Student: The target is a DUF2750 domain-containing protein from Flavobacterium.

Target sequence: MQTFKVGDCWSVKNVSESYILVTRIDDVGNNRVVHVSYWDNQEREVLHLPISIEKFISSVKNKIGEKKVPKENLEAILVWQEDLGGVWDIEINEIIDITFSTINFEDMDLDSADLQS

Starting nanobody: QVQLVESGGGLVQAGDSLRLSCAASGRTSILLVMGWFRQAPGKERERVASILWGGSSTDYADSVKGRFTISRDNAKRTLYLQMNTLKPEDTAVYYCAALSFDLSDYWGQGTQVTVSS

Co-folded model of the target and the binder:
């Protein structure tokens, strides 16, 4: 049985010298989302990641501390909720890899725009 | 989905500053990264700067480092490009672009920036 709460800081499996902060937990009915913020020693930061509870549990390694949730992080969640935002359903290390591989648009083929959609 | 509209372009003199804005509407919670591109007549479109939509990480083209600053205000769903110490070589149509987590891309219509010597 694995327990966690808002304000927990956890290390992340397969991402060295990184941590996440649990900023909000939604676990009511079909609304099963853990909201986190992410930091690492490479100065990479993601303010808001909405992750399914199952993938949050499978992605974290050790509890490493507790921290007050900053106001900016809470405000990001409200914007996500207002926009009816989606939820990641993959491991946190994979989310980070995808996010930072796309920051300079190099993994996107700008010349062959998606015409099927 | 997402629509992007640029504003703030115009005619300025070399050495001046100018701030571009990009208003995003629709489901902006699906966005991973936003950025600015530019295209001068007879030249290929090039990336100028990019920023994570849910964080603070940025990336800049070498030609604009130290002069341009990308920023965002998620509550206003707005992307900014502060352009300082403008040069005639910065003359171009500037485009706002975004990439969603499913790798769909979105583009604005562009705003003209003209820098006279």

Tutor: All the structures and outcomes here are computed predictions, with no experimental check behind them.

Student: What does the swap S57L do?

Tutor: Binder Ser57, in CDR2, rests against target Phe100. The predicted effect is positive, so this mutant becomes the reference for comparison and further swaps. Leucine lies against target Ile103 instead, probably a good match between nonpolar side chains.

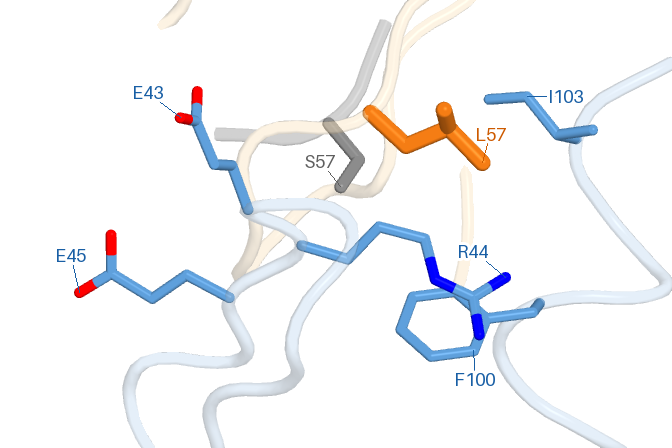
S57L near target Phe100 and Ile103, with the old side chain gray, the new one orange and target residues blue. Here and below, any dashes link polar atoms that lie close in one sampled model; the text goes by what most predictions agree on, which may be fewer bonds.

Student: What about L57F/T58G/D59K/L99I?

Tutor: In CDR2, Leu57 meets target Ile103, which Thr58 and Asp59 only graze; Leu99 in CDR3 meets target Phe105. The mutant underperforms in silico. Phe57 adds target Arg44 and Phe100, Lys59 hydrogen-bonds to target Asn104, and Ile99 adds target Thr102 and Met108. These extra contacts don't explain the loss.

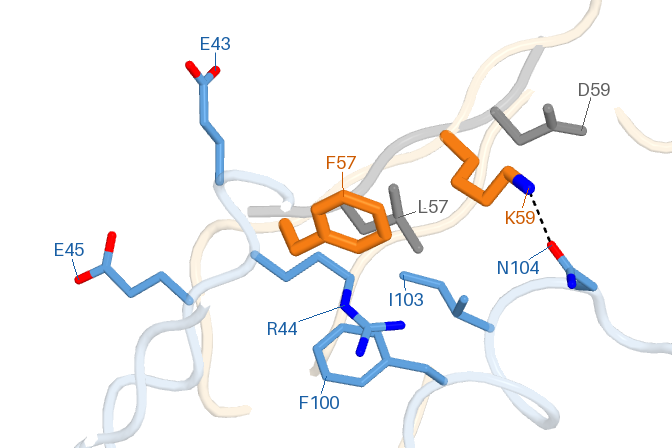
L57F and D59K near target Arg44, Phe100, Ile103 and Asn104.

Student: And S29Y/L57S?

Tutor: Ser29 in CDR1 touches target Trp80 and hydrogen-bonds through its backbone to target Asp83, while Leu57 covers target Ile103. The predicted loss is large, and no reliable pose emerges. Since the starting design already has Ser57, the bulky tyrosine is the likelier cause.

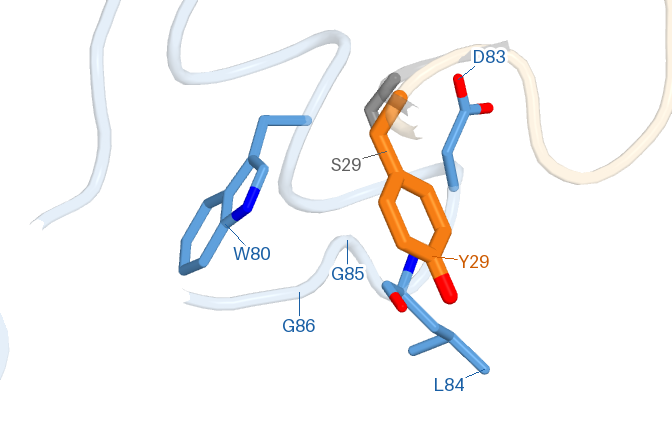
S29Y laid onto the reference pose, near target Trp80 and Asp83.

Student: How does S56G fare?

Tutor: Ser56 in CDR2 hydrogen-bonds to the target backbone at Glu43 and Glu45. The swap is predicted to weaken binding. Glycine only brushes Glu45, so losing those bonds probably accounts for it.

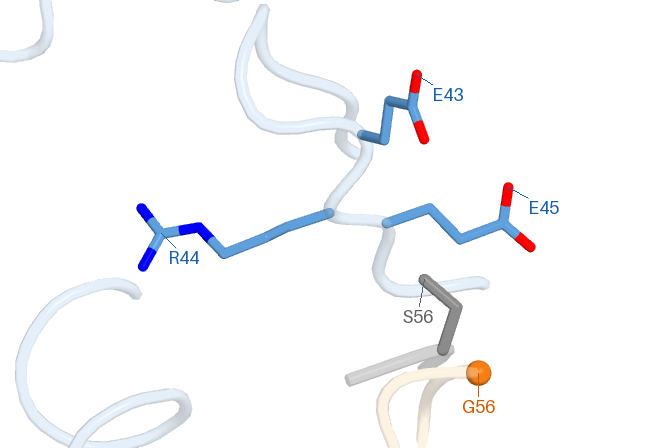
S56G beside target Glu43, Arg44 and Glu45.

Student: What happens with L52N/L57S?

Tutor: Leu52 in CDR2 nestles among target Thr99, Phe100 and Ile103, sharing Ile103 with binder Leu57. This mutant is expected to be a much weaker binder, and it cannot be placed with confidence. Only Asn52 separates it from the start, suggesting that a polar amide suits this greasy patch poorly.

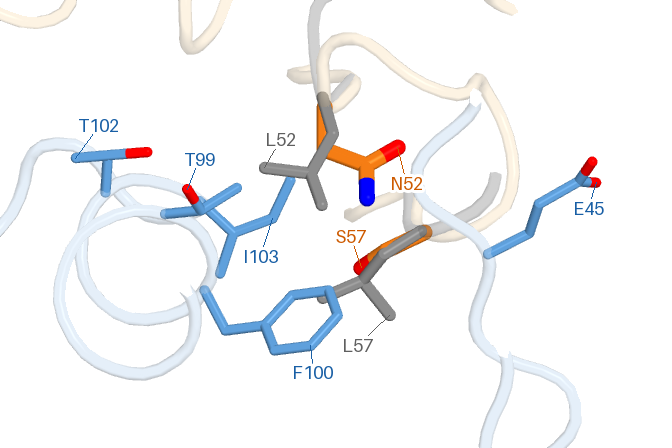
L52N/L57S laid onto the reference pose, near target Thr99, Phe100 and Ile103.

Student: And L32I/L57S?

Tutor: Leu32 in CDR1 touches target Trp88 and Thr102, and Leu57 touches target Ile103. The predicted effect is negative. Ile32 keeps both partners, whereas Ser57 makes only glancing contact, so giving up Leu57 may be explanation enough.

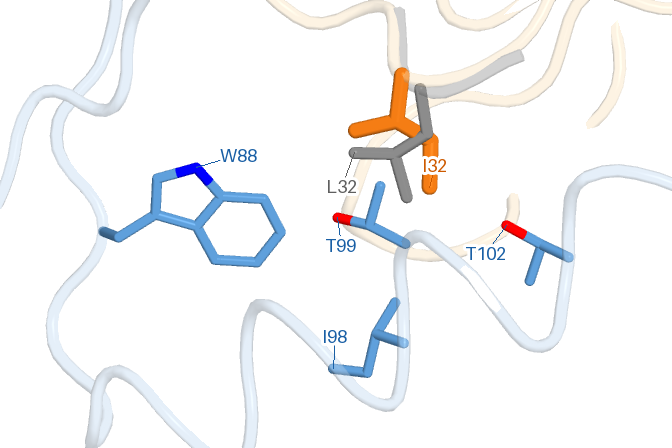
L32I near target Trp88 and Thr102.

Student: What does S56H change?

Tutor: It removes the serine bonded to the backbone of target Glu43 and Glu45. Predicted binding is about the same, and the reference stays. His56 hydrogen-bonds to target Glu72, which may compensate in a way glycine cannot.

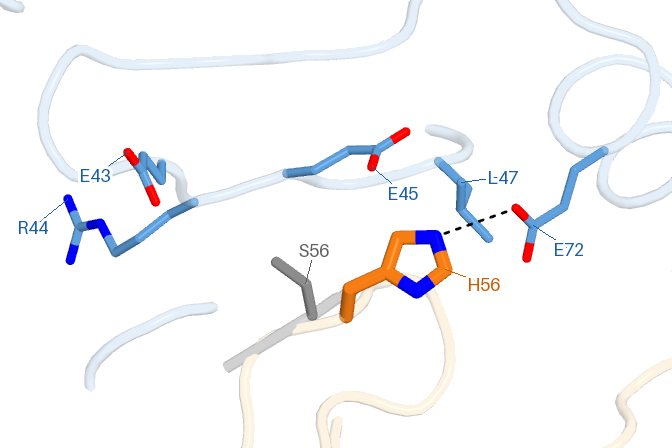
S56H near target Glu43, Glu45 and Glu72.

Student: What about D105E, in CDR3?

Tutor: Binder Asp105 has no consistent partner on the target. The predicted effect is neutral. The longer glutamate reaches target Met108 and hydrogen-bonds to target Ser112, but nearness to the like charge of target Asp109 may cancel any benefit.

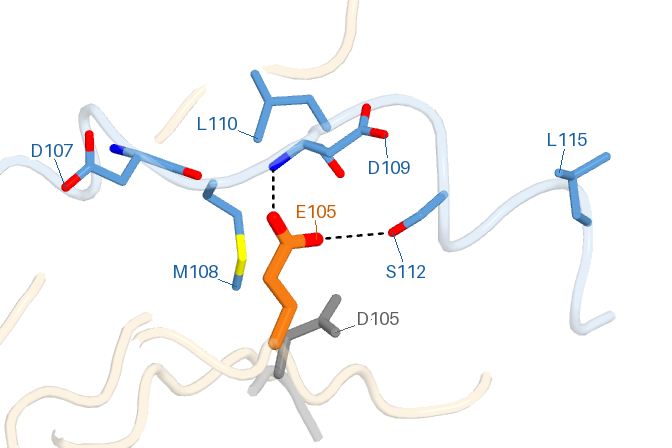
D105E near target Met108, Asp109 and Ser112.

Student: How about T28R/S56G/L57S/F101Y?

Tutor: Thr28 in CDR1 hydrogen-bonds to target Asp83, and Ser56 to the target backbone. Leu57 meets target Ile103, and Phe101 in CDR3 meets target Trp88. The predicted gain is large, making this the new reference.

Arg28 forms a salt bridge with target Asp83, and Tyr101 stays against target Trp88. Binder Ser57 and Gly55 now pair backbone to backbone with target Glu45 and Leu47, respectively. Although S56G alone is a predicted loss, here glycine may let CDR2 settle along the target's strand. No single swap can take the credit.

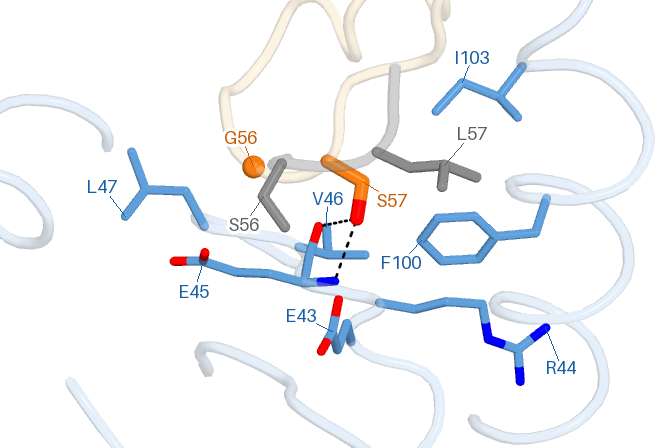
L57S and S56G near target Glu45, Val46, Leu47 and Phe100.

Student: From there, what does L32I/S50L/S57H/Y101F do?

Tutor: Binder Leu32 and Tyr101 touch target Thr102 and Trp88, respectively. In CDR2, Ser50 hydrogen-bonds to the target backbone at Ile103, and Ser57 at Glu45. The mutant underperforms badly in silico, with no dependable pose. Replacing small, bonded serines with larger residues could be responsible, but the swaps aren't separated.

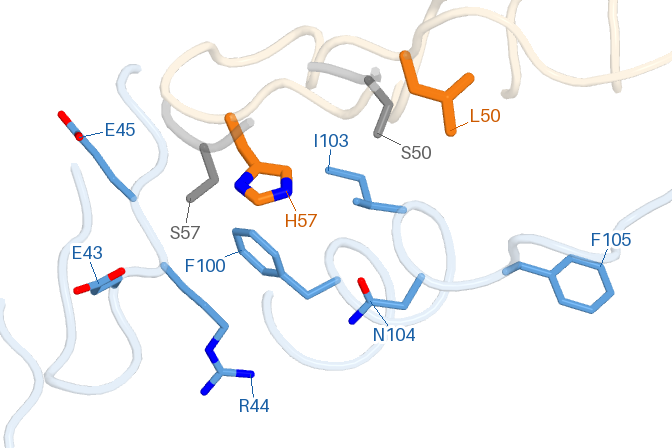
S57H and S50L near target Glu45, Ile103 and Phe105.

Student: And S29T/L32T/G55P/Y101R?

Tutor: Ser29 skims target Asp83 to Gly85, Leu32 meets target Thr102, Gly55 bonds to the backbone of target Leu47, and Tyr101 meets target Trp88. The predicted effect is strongly negative, and the placement is uncertain. Proline is one suspect, since it restricts the backbone and lacks an amide hydrogen; losing the aromatic ring is another.

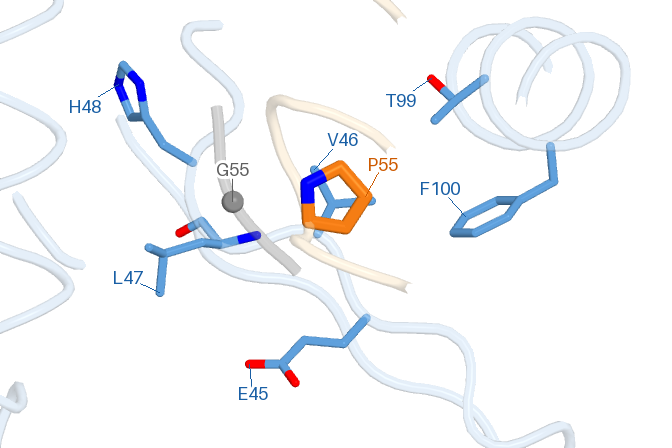
G55P laid onto the reference pose, near target Val46, Leu47 and His48.

Student: What comes of V33I/L52E/G56A/T58D?

Tutor: Val33 in CDR1 sits against target Thr102, Ile103 and Phe105, and Leu52 against target Val46, Thr99, Phe100 and Ile103. Binder Gly56 and Thr58 make little contact. These swaps are predicted to weaken binding greatly, leaving no trustworthy pose. Burying a charge at position 52 is a plausible cause, though the others may contribute.

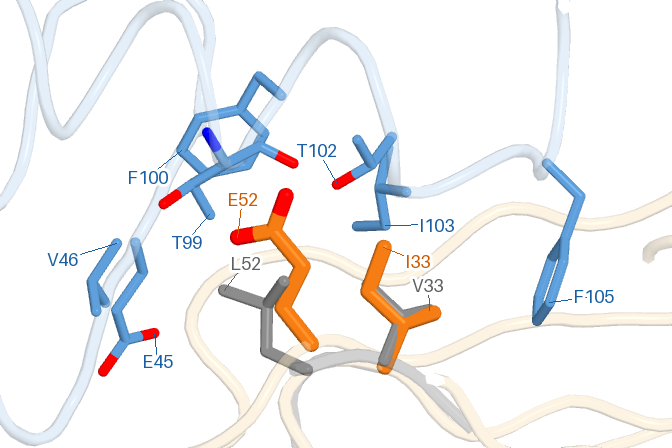
L52E and V33I laid onto the reference pose, near target Phe100, Ile103 and Phe105.

Student: What about D105N?

Tutor: In this reference, binder Asp105 just grazes target Leu110. The mutant performs about equally in silico and isn't kept. Asn105 reaches target Met108, as glutamate does, but that contact seems to add little.

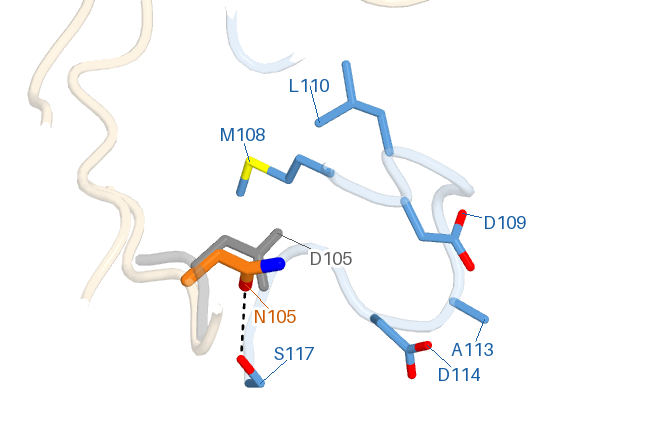
D105N near target Met108 and Leu110.

Student: And G56I/L99M?

Tutor: Gly56 lies loosely beside target Glu45 to Leu47, while Leu99 contacts target Thr102, Phe105 and Met108. A much weaker binder is expected, and no pose is convincing. Branched isoleucine may disrupt a loop shape that glycine permits, or methionine may fit less well.

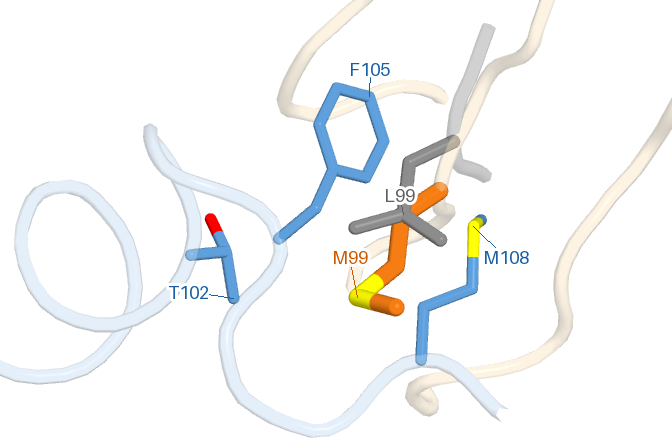
L99M near target Thr102, Phe105 and Met108.

Student: How does S29F/V33I/S50E/Y101K do?

Tutor: Ser29 lies lightly by target Leu84, Val33 and Ser50 both engage target Ile103 and Phe105, and Tyr101 meets target Trp88. It is a large predicted loss. With no reliable structure, crowding and new charges beside nonpolar residues are only possible explanations.

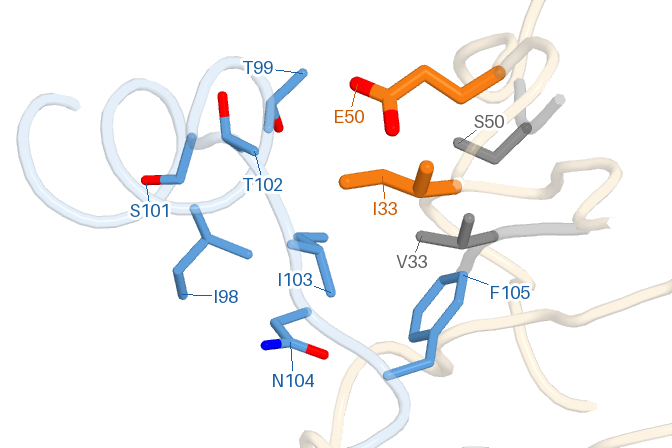
V33I and S50E near target Thr102, Ile103 and Phe105.

Student: What about S50W/G56N?

Tutor: Ser50 bonds to the backbone of target Ile103 and touches target Phe105; Gly56 brushes the strand at target Glu45. The mutant underperforms by a wide margin in silico and has no clear placement. Tryptophan may be too big for the serine's space, although losing glycine could also matter.

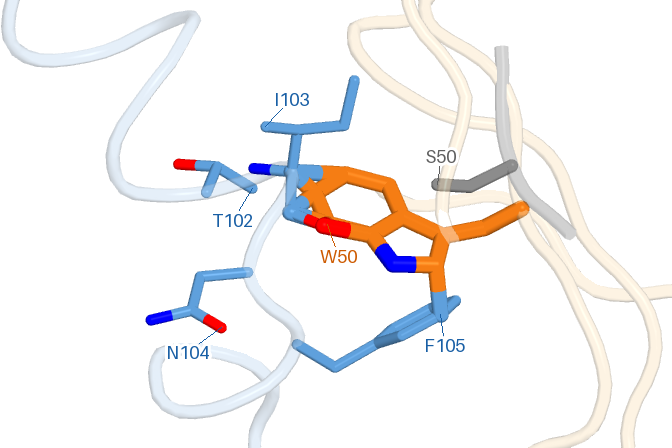
S50W near target Ile103, Asn104 and Phe105.

Student: And L32F/G54S?

Tutor: Leu32 touches target Thr102, while Gly54 in CDR2 scarcely reaches target Leu47, His48 and Ala76. The pair is predicted to strengthen binding and becomes the reference. Phe32 spreads across target Trp88, Ile98, Thr99 and Thr102, and Ser54 rests on target His48 and hydrogen-bonds to its backbone. Fuller nonpolar packing, the added bond or both could explain the gain.

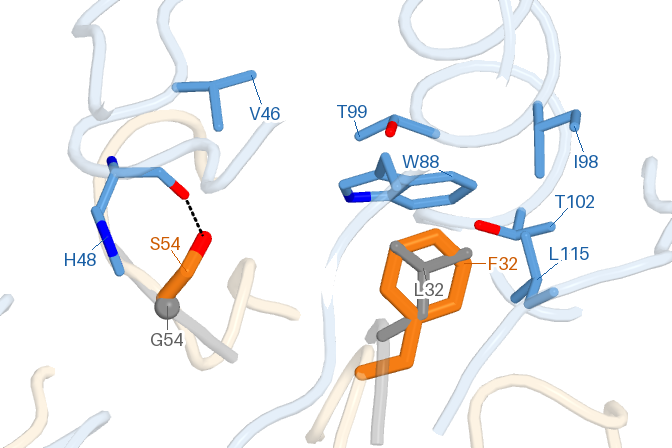
L32F/G54S near target His48, Trp88, Ile98 and Thr102.

Student: What does S29N do?

Tutor: Binder Ser29 still only skims target Asp83, Leu84 and Gly85. The predicted effect is strongly negative. Asn29 gains a hydrogen bond to the backbone of target Leu84, so the contacts don't explain this. Perhaps CDR1 needs a very small residue here, since every mutant replacing this serine is a large predicted loss.

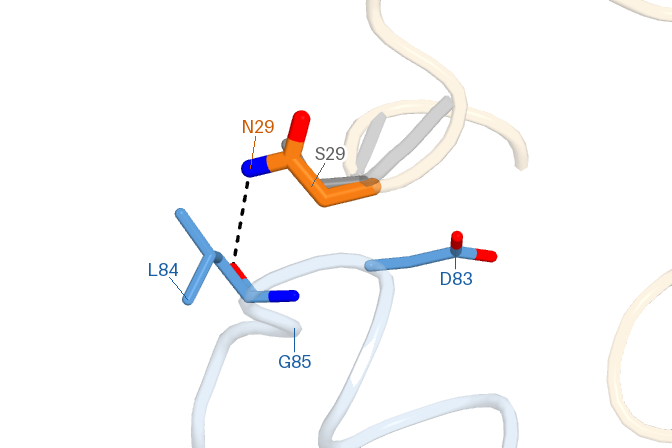
S29N near target Asp83, Leu84 and Gly85.

Student: Which design comes out best overall?

Tutor: The one carrying T28R/L32F/G54S/S56G/F101Y, with position 57 back at serine. It has a confidently modelled interface and is expected to be a far stronger binder than the start.

Its sequence: QVQLVESGGGLVQAGDSLRLSCAASGRRSILFVMGWFRQAPGKERERVASILWSGGSTDYADSVKGRFTISRDNAKRTLYLQMNTLKPEDTAVYYCAALSYDLSDYWGQGTQVTVSS

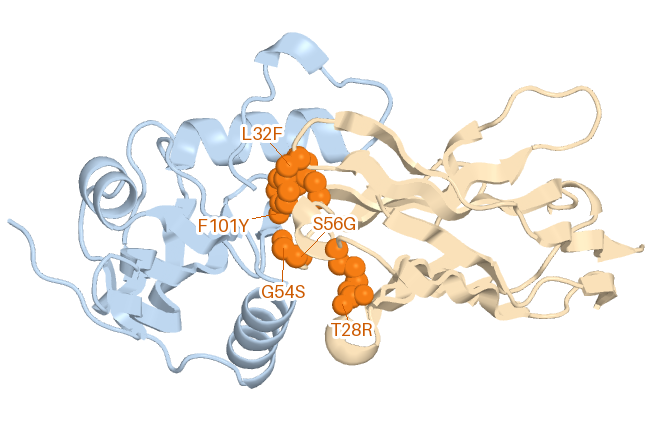
The whole final complex, with the target pale blue, the binder pale orange and side chains that differ from the start as orange spheres.

Student: So what does this target want from a binder?

Tutor: The predictions favor nonpolar cover for target Ile98 to Phe105, supplied by binder Phe32, Val33, Phe37, Leu52 and Leu99, with an aromatic residue at binder position 101 against target Trp88. Positive side chains, binder Arg28 and Arg77, complement the acidic patch around target Asp83.

They also favor small CDR2 residues along the target backbone: Ser50, Ser54, Gly55 and Ser57 make hydrogen bonds there, with Gly56 apparently helpful only in combination. Binder position 105 tolerates the similar residues tried.

They argue against enlarging binder Ser29 or making Leu52 polar. Less certainly, because those swaps come in groups, they disfavor bulk at binder position 50, proline at 55, larger residues at 56 in the final loop arrangement, and positive charge at 101.